A tryptophan on one helix of the target, a tail assembly chaperone, is the most distinctive residue of the site described here. It belongs to a hydrophobic patch bordered by acidic side chains and loops. The binder is a helical minibinder of 91 residues. Every structure and effect below is a computational prediction, with nothing measured in the laboratory.

Target sequence: MKITITPAHDPDLMCDFEIPRKNGKAIEFSVIRMEYTPPDKNAEFDAWLQDEMKPRAVLDDNGKPVLNEFGNPTFERKTVTDREVTLKMLDLCGVPKTTLTQLSKLTNGEILEIWKRWGEASKVNQGESGASGNS

Starting binder sequence: SDDENLTPEEAADKLVKLISLLSALPGITEEDVEELVRLRKNYREAIERNGGKGSSIALRDVFLNRVRQILARAGIHLASNEDVAKFVMSQ

Structure prediction before any mutation:
Amino acid sequence: MKITITPAHDPDLMCDFEIPRKNGKAIEFSVIRMEYTPPDKNAEFDAWLQDEMKPRAVLDDNGKPVLNEFGNPTFERKTVTDREVTLKMLDLCGVPKTTLTQLSKLTNGEILEIWKRWGEASKVNQGESGASGNS
Amino acid sequence: SDDENLTPEEAADKLVKLISLLSALPGITEEDVEELVRLRKNYREAIERNGGKGSSIALRDVFLNRVRQILARAGIHLASNEDVAKFVMSQ
Repeated sequence: MKITITPAHDPDLMCDFEIPRKNGKAIEFSVIRMEYTPPDKNAEFDAWLQDEMKPRAVLDDNGKPVLNEFGNPTFERKTVTDREVTLKMLDLCGVPKTTLTQLSKLTNGEILEIWKRWGEASKVNQGESGASGNS
Repeated sequence: SDDENLTPEEAADKLVKLISLLSALPGITEEDVEELVRLRKNYREAIERNGGKGSSIALRDVFLNRVRQILARAGIHLASNEDVAKFVMSQ
């Protein structure tokens, strides 16, 4: 018996987006379902997240460390947002840099909707996800 | 019940249970376990240090989707992140 695996380049795995713009052509892109993200891209995301959250010395306007009451450098950690996670995952899943630049100008609400709709399109609810390609 | 919206604290608790469950699966490799540990650490750090204010939706989905991919390698094929959450809760 021959078992055929669905390849990651299968067009049926692509989620197509259209974001209308008031003063220009719609932003259009395609991105693969989240579960088909390659392992090396998953590792890149993990490394990116660790780097974003790592402690960084607080610097003054002259580039010198801000010192605490004990004379030691002070540190801060960045808070990673849903916007940042969304844009990074789209980048790693193959959305072109020119498209990402356009997306980066959208509101947080629009970016969050892209994330939610991408997640919904990556799920299989009873009778919903497979019908659009052949109906 | 069908409450699919986990709070950050519930998600952190589910992370512990998910890691324990996944580590016991016979199809899980040592590399898979190392990835699960890294995922748990990154997700917990992002939630706990943020006090629940940062990425609560997207980062949760990234974690669940990775767990879904790892489950698929172990022969457990779930169709969605919500199915992963339900699978863990049924344990």

In the starting model, binder helix 3 lies across target Trp115, Phe45 and Val85, with its first turn facing target Asp82. Helix 2 runs beside target Asp46, Gln50 and Met53, and the beginning of helix 4 meets target Lys123. Each design is made from the best design so far, and residues belong to the binder unless marked as the target's.

## Design 1

The edits are threonine in place of Gly54, phenylalanine in place of Asn65, aspartate in place of Arg66 and lysine in place of Gln69. Gly54 grazes target Thr79 and Val80, Asn65 and Gln69 hydrogen-bond to the backbone of target Met34, and Arg66 forms a salt bridge with target Asp46.

Predicted affinity decreases sharply from that of the starting design, and no reliable complex emerges. Aspartate would plausibly repel target Asp46, although its effect cannot be separated from the others.

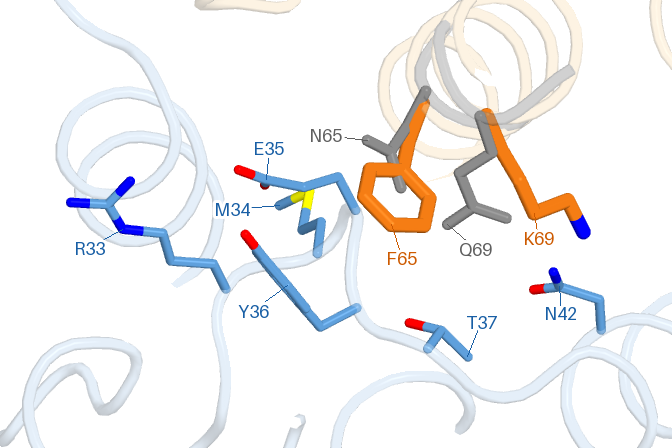
Lysine in place of Gln69 and phenylalanine in place of Asn65 are overlaid on the earlier pose, with old side chains gray, new ones orange, and target residues including Met34, Glu35 and Asn42 blue. Only one of the repeated predictions is pictured each time, with dashes for its possible hydrogen bonds; some don't hold up in repeat predictions, and the text doesn't count them.

## Design 2

This design has lysine in place of Arg38, asparagine in place of Ser55, glycine in place of Arg66 and leucine in place of Ser80. Both arginines pair with target Asp46, Ser55 hydrogen-bonds to target Val80 and Asp82, and Ser80 rests against target Lys123.

It ranks far worse than the start, and the binder cannot be placed with confidence. Weaker charge pairing at target Asp46 may contribute, as may glycine's tendency to loosen a helix.

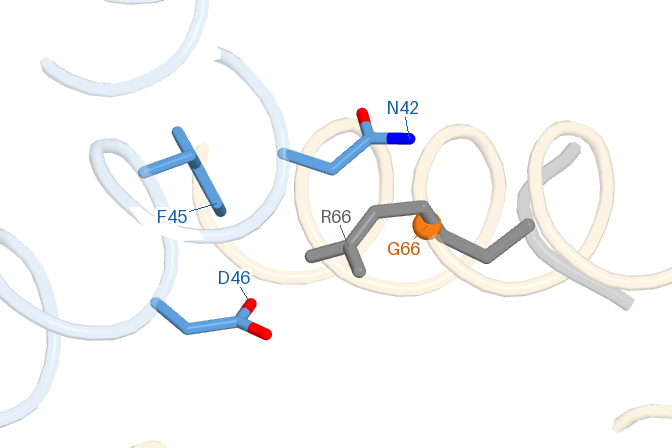
Glycine in place of Arg66 is superimposed on the earlier pose beside target Asn42, Phe45 and Asp46.

## Design 3

The single edit is valine in place of Glu9, a helix 1 residue with no consistent target contact.

Predicted affinity increases greatly, making this the best design so far. Val9 also stays off the target. Elsewhere, Arg49 gains packing and a hydrogen bond to the backbone of target Met53, while the salt bridge from Arg38 to target Asp46 is among the contacts lost. The effect is presumably indirect, perhaps through how the binder's helices settle together.

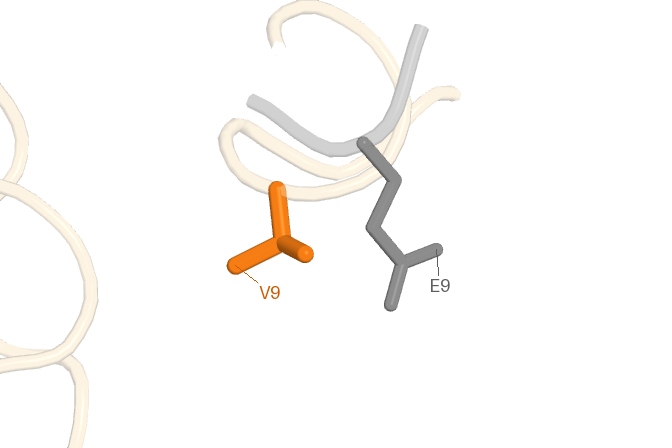
Valine in place of Glu9 is shown with no target residue near enough to draw.

## Design 4

With Val9 retained, the edits are alanine in place of Leu21, leucine in place of Asn65, proline in place of Ala79 and glutamate in place of Lys86. Asn65 lies against target Met34, Ala79 shares a backbone hydrogen bond with target Val124, and the other two lack regular contacts.

The predicted effect is positive, and all four edits pass into the best design so far. Leu65 packs against target Met34, Glu35 and Val124, whereas Pro79 only brushes target Lys123. Leucine probably suits the nonpolar methionine and valine better than a polar amide does, but no design isolates this edit.

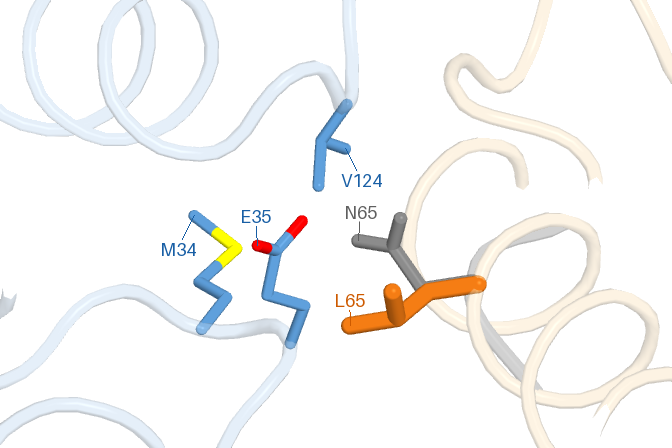
Leucine in place of Asn65 is shown with target Met34, Glu35 and Val124.

## Design 5

Here the binder has glutamine in place of Asn42, alanine in place of Ile57, serine in place of Gln69 and leucine in place of Asn81. Binder Asn42 touches target Leu49 and Met53. Hydrogen bonds join the Ile57 backbone to target Asp82, Gln69 to target Asn42, and Asn81 to target Lys123 and Val124.

The combination is predicted to be strongly damaging. In a shifted pose, Gln42 bonds to the backbone of target Asp46, Ala57 and Leu81 still make backbone bonds, and Ser69 is out of contact. Lost hydrogen bonds to target Lys78, Thr79 and Val80 may share responsibility with the shorter side chain at position 69.

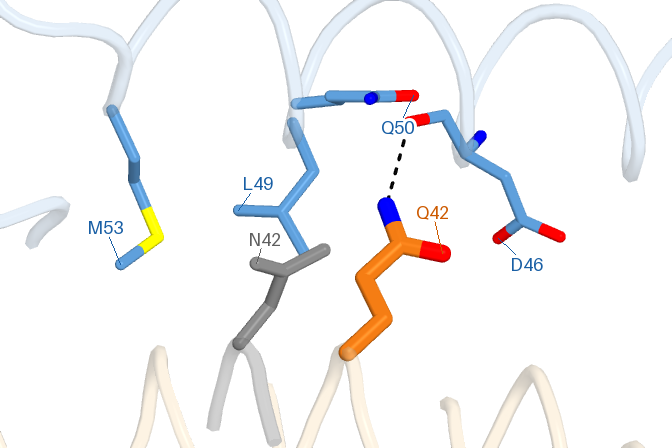
Glutamine in place of binder Asn42 appears beside target Asp46, Leu49, Gln50 and Met53.

## Design 6

This design carries leucine in place of Arg60, which sits on helix 3 without a persistent target contact.

It ranks worse than the best design so far. Leu60 finds no partner either, but the binder shifts, bringing Tyr43 onto target Phe45, Asp46 and Leu49 and breaking the bond from Ala46 to target Thr79. Contacts at position 60 do not explain the movement.

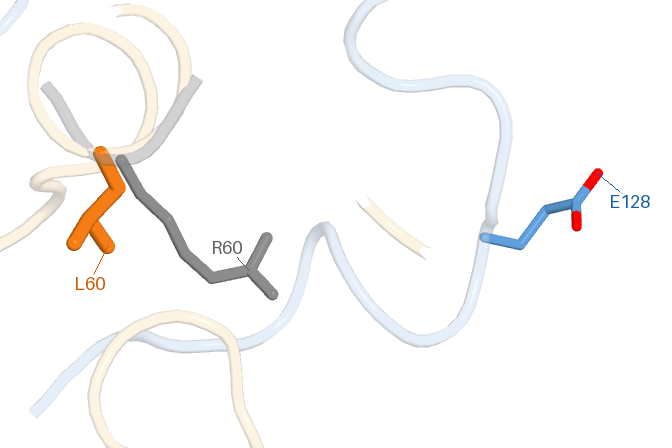
Leucine in place of Arg60 is drawn with target Glu128.

## Design 7

The edits are histidine in place of Ile47, histidine in place of Ser55, lysine in place of Ala58 and isoleucine in place of Leu59. Ile47 is off the interface, and Ser55 bonds to target Val80 and Asp82. Ala58 fits against target Asp82, Val85 and Trp115, and Leu59 against target Phe45, Leu49 and Val85.

The predicted effect is strongly negative, with no dependable pose. One likely cause is that a long, charged lysine cannot fit the space occupied by alanine's methyl group.

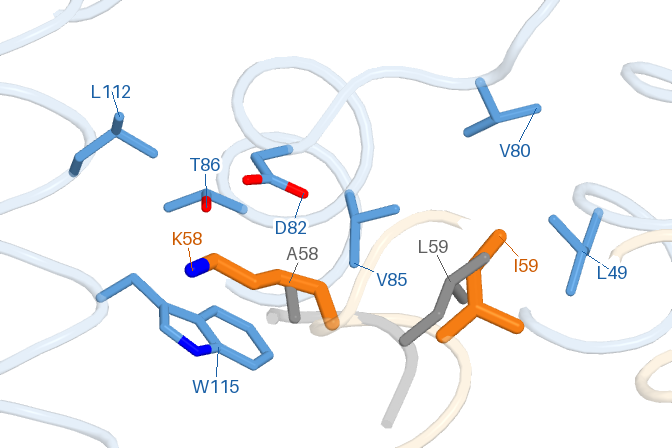
Lysine in place of Ala58 and isoleucine in place of Leu59 are shown near target Leu49, Asp82, Val85 and Trp115.

## Design 8

This design combines glutamate in place of Pro8, arginine in place of Glu35, isoleucine in place of Ala58 and serine in place of Glu82. Pro8 has no regular partner, binder Glu35 lies near the like-charged target Asp46, Ala58 meets target Asp82, Val85 and Trp115, and Glu82 skims target Gln126.

Predicted affinity decreases substantially. Ile58 keeps alanine's partners and Arg35 hardly reaches target Asp46, while Ala46 and Ser55 lose hydrogen bonds. As with lysine, bulk at position 58 may prevent close seating, though the other edits could also matter.

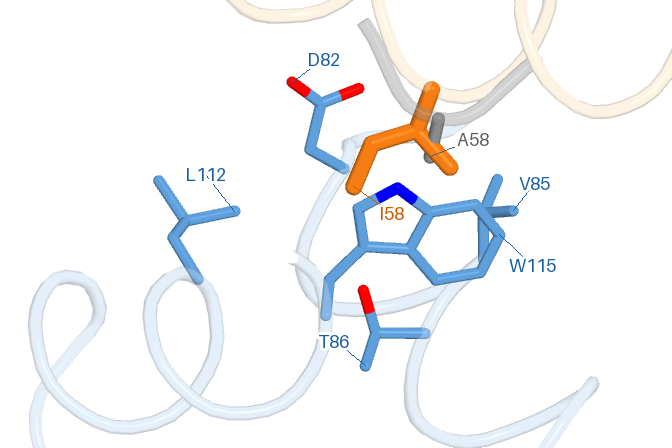
Isoleucine in place of Ala58 appears among target Asp82, Val85, Thr86, Leu112 and Trp115.

## Design 9

The only edit is valine in place of Pro8, on helix 1 and away from the target.

Its predicted effect is negative. Val8 makes no lasting contact, and Ser55 loses its bonds to target Val80 and Asp82. Proline may help shape the beginning of helix 1, which would also fit Design 8, but the contacts establish no cause.

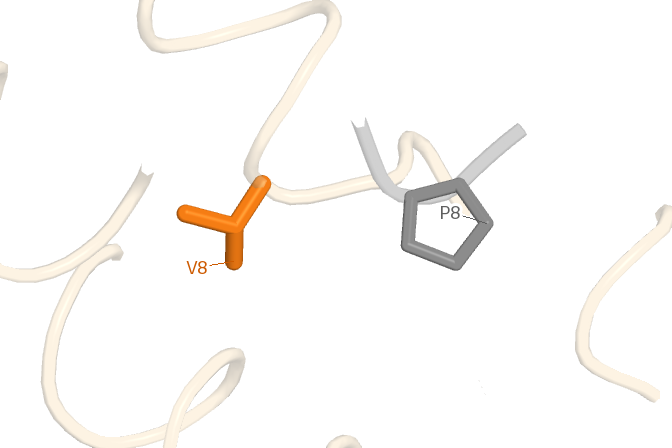
Valine in place of Pro8 is shown with the old binder laid onto the new pose and no target residue in range.

## Design 10

Helix 2 receives glutamine in place of Glu34, which has no stable target contact.

The edit is predicted to be tolerated, ranking about level with the best design so far, and is not carried forward. Gln34 remains unengaged, Arg49 gains packing against target Thr79, and Ser55 loses its bonds to target Val80 and Asp82. That loss alone therefore seems insufficient to explain Design 9.

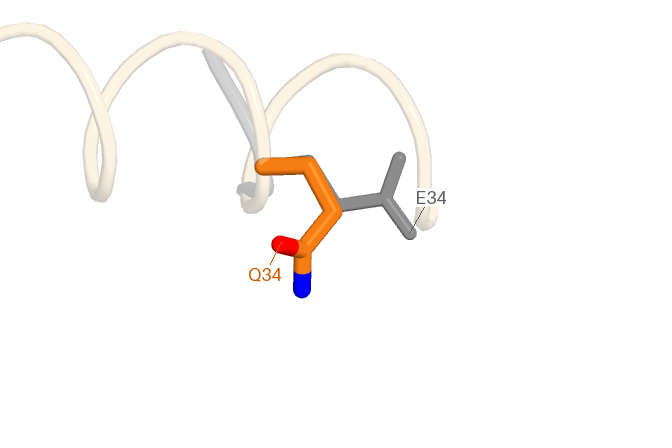
Glutamine in place of Glu34 appears with no target residue close enough to include.

## Design 11

This design has arginine in place of Gly27, a loop residue clear of the target.

It ranks far worse. Arg27 stays out of contact, yet the interface changes much as in Design 6, with Tyr43 engaging the target and Ala46 losing its bond to target Thr79. Glycine may permit a turn that positions helices 1 and 2.

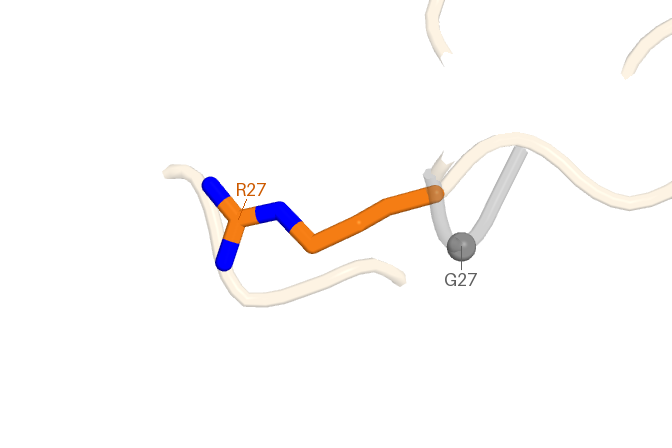
Arginine in place of Gly27 is shown with the old binder overlaid on the new pose and no target residue nearby.

## Design 12

The edits are lysine in place of Arg49, isoleucine in place of Asp61, leucine in place of Asn81 and aspartate in place of Glu82. Arg49 hydrogen-bonds to the backbone of target Met53 and Lys78, Asp61 to target Trp115, and Asn81 to target Lys123 and Val124. Glu82 lightly touches target Gln126.

Together they are predicted to be severely damaging, leaving the binder's placement uncertain. Isoleucine and leucine lack hydrogen-bonding side chains, and lysine bridges backbone carbonyls less readily than arginine, so several polar links probably suffer at once.

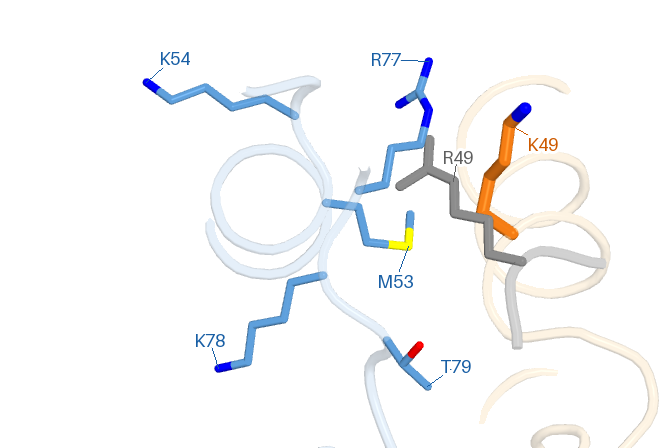
Lysine in place of Arg49 is drawn near target Met53, Arg77, Lys78 and Thr79.

## Design 13

This design introduces lysine in place of Ser56, valine in place of Ile57, aspartate in place of Ala58 and glutamate in place of Gln69. The first three positions bond through their backbones to target Asp82, and Gln69 bonds to target Asn42.

Predicted affinity decreases steeply, and no trustworthy complex is modelled. Target Asp82 appears to cap the exposed amides at the start of helix 3, so another carboxylate at position 58 could both repel and crowd it.

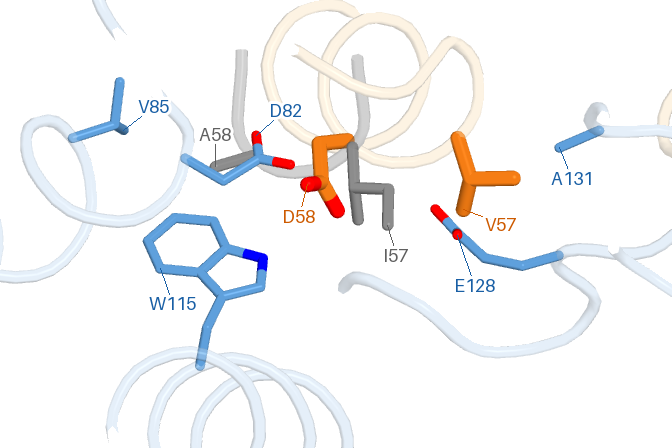
Aspartate in place of Ala58 and valine in place of Ile57 are laid onto the earlier pose near target Asp82, Val85 and Trp115.

## Design 14

The single edit is threonine in place of Val62, which packs against target Phe45 and Trp115 from helix 3.

The design ranks far worse than the best design so far. Thr62 makes only glancing contact with target Phe45, Val85 and Trp115, and Ala46 and Arg49 lose hydrogen bonds. Because threonine is close to valine in size and shape, the likely cost is placing a hydroxyl in a hydrophobic patch.

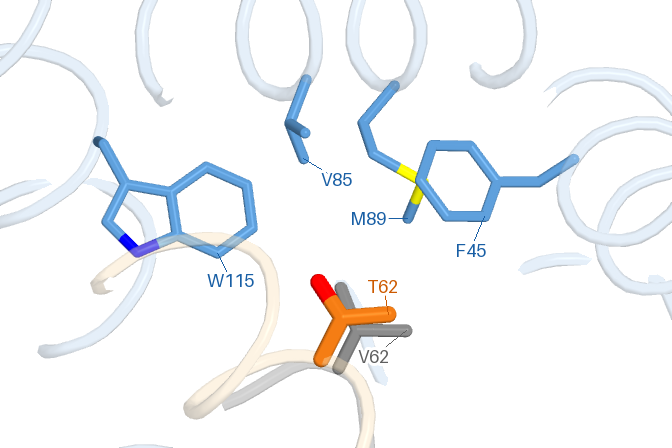
Threonine in place of Val62 is shown with target Phe45, Val85, Met89 and Trp115.

## Design 15

The binder takes leucine in place of each of Arg49, Asn50 and Arg66, and lysine in place of Ile57. Arg49 bonds to target Met53 and Lys78, Asn50 leans on target Thr79, the Ile57 backbone bonds to target Asp82, and Arg66 pairs with target Asp46.

A large negative effect is predicted, and the pose is unresolved. Leucine can reproduce neither the side-chain hydrogen bonds nor the salt bridge, which plausibly contributes.

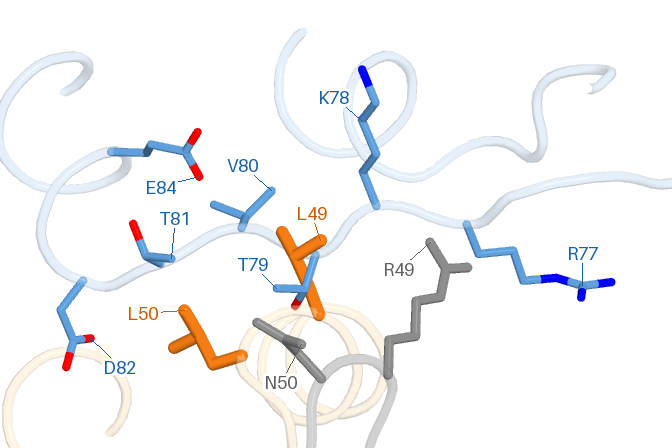
Leucines in place of Arg49 and Asn50 are superimposed on the earlier pose along target Arg77 to Asp82.

## Design 16

The edits are arginine in place of Leu39, leucine in place of Arg49, histidine in place of Gly54 and tyrosine in place of Asp61. Leu39 grazes target Phe45, Asp46 and Leu49, and Gly54 skirts target Thr79 to Thr81. Arg49 bonds to target Met53 and Lys78, and Asp61 to target Trp115.

This set is predicted to be highly damaging and yields no credible pose. Lost hydrogen bonds, added bulk and a charge beside the hydrophobic patch are all possible causes.

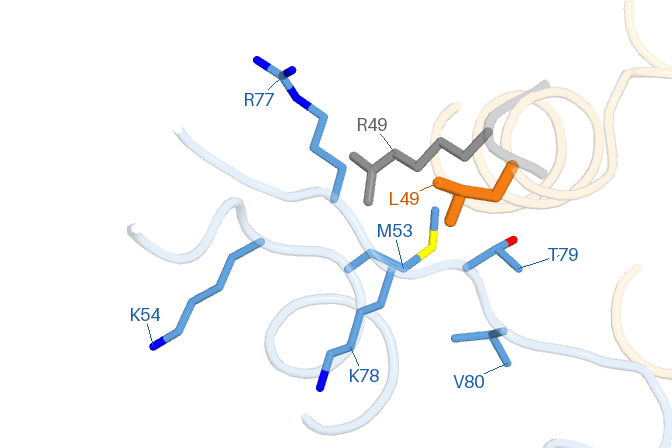
Leucine in place of Arg49 is overlaid on the earlier pose near target Met53, Arg77, Lys78 and Thr79.

## Design 17

This design has glycine in place of Asp3, phenylalanine in place of Ser55, glutamate in place of Asp61 and threonine in place of Asn81. Asp3 lacks a target partner, while Ser55 bonds to target Val80 and Asp82, Asp61 to target Trp115, and Asn81 to target Lys123 and Val124.

It ranks far worse. The pose shifts, Phe55 and Thr81 disengage, and Glu61 touches target Trp115 without hydrogen-bonding to it. Side-chain length may thus matter at position 61, although the accompanying edits leave this open.

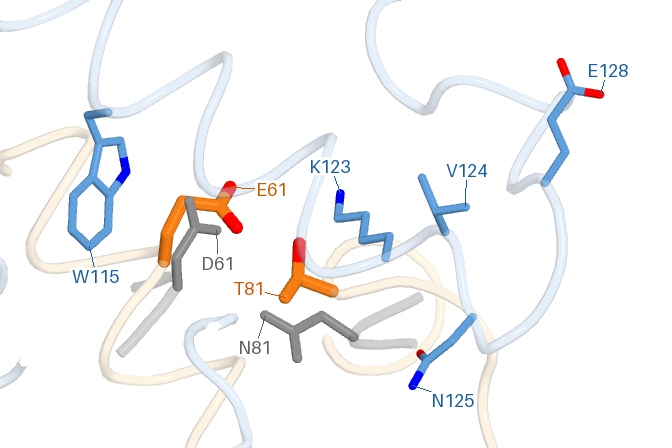
Glutamate in place of Asp61 and threonine in place of Asn81 appear with target Trp115, Lys123 and Val124.

## Design 18

The sole edit is leucine in place of Asp61, which hydrogen-bonds to target Trp115 and packs against it and target Val124.

Predicted affinity decreases greatly, and the binder has no well-defined placement. Leucine branches much as aspartate does but cannot accept a hydrogen bond from the indole NH. This isolated edit suggests that the polar interaction matters, consistent with the earlier changes at this position.

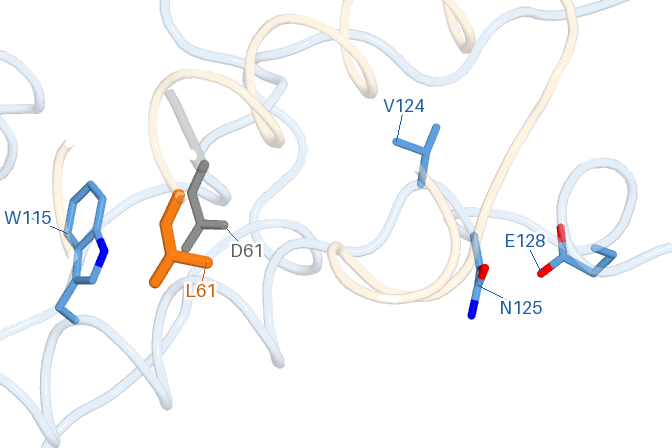
Leucine in place of Asp61 is drawn with target Trp115, Val124, Asn125 and Glu128.

## Design 19

The edits are histidine in place of Asn5, leucine in place of Asn50, phenylalanine in place of Leu59 and isoleucine in place of Asp61. Asn5 is off the interface, Asn50 touches target Thr79, Leu59 covers target Phe45, Leu49 and Val85, and Asp61 bonds to target Trp115.

The predicted effect is strongly negative, with no reliable pose. Given Design 18, losing Asp61 may be enough, so the tolerance for phenylalanine at position 59 remains unknown.

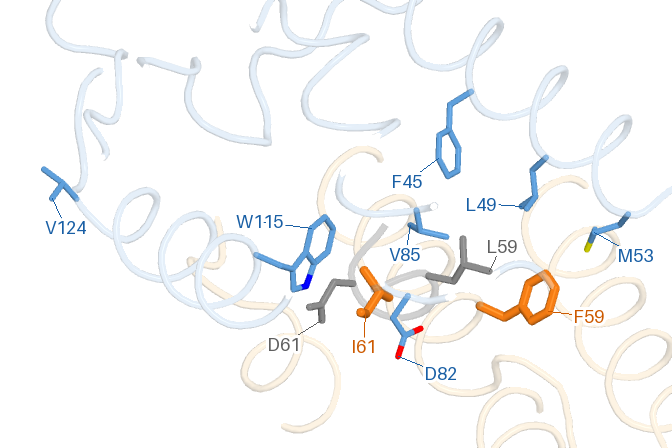
Isoleucine in place of Asp61 and phenylalanine in place of Leu59 are shown near target Phe45, Leu49, Val85 and Trp115.

## What the predictions favor

Design 4 is the best overall and ranks far better than the start. It carries Val9 from Design 3 together with Ala21, Leu65, Pro79 and Glu86, and its interface is modelled with confidence.

Final binder sequence: SDDENLTPVEAADKLVKLISALSALPGITEEDVEELVRLRKNYREAIERNGGKGSSIALRDVFLLRVRQILARAGIHLPSNEDVAEFVMSQ

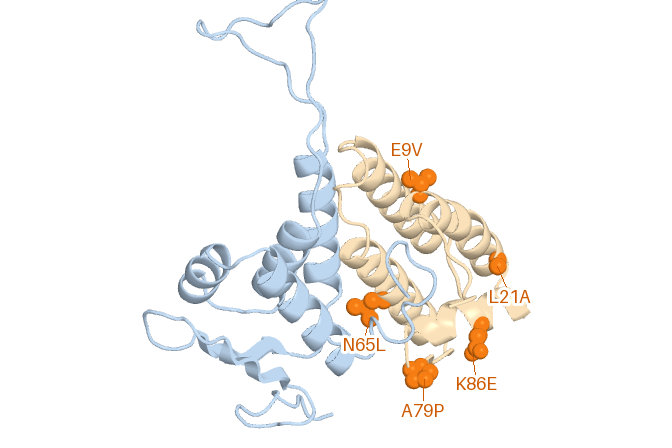
The whole final complex is shown with the target pale blue, the binder pale orange, and side chains that differ from the start as orange spheres.

The predictions favor a helix that meets target Trp115 with both a short hydrogen-bond acceptor, Asp61, and a compact hydrophobic side chain, Val62. Single edits support both choices. Combined edits point less directly to a small Ala58 where target Asp82 caps the helix, a nonpolar Leu65 against target Met34 and Val124, and a positive Arg66 opposite target Asp46. Leu59 completes the modelled hydrophobic contact, while Arg49, Ser55, Gln69 and Asn81 supply hydrogen bonds around it.

The predictions disfavor a hydrophobic residue at position 61 or a hydroxyl at 62 and, less certainly, bulk or charge at 58 and removal of Arg49 or Arg66. They also favor keeping Pro8, Val9, Gly27 and Arg60, each of which affects predicted affinity without a consistent contact with the target.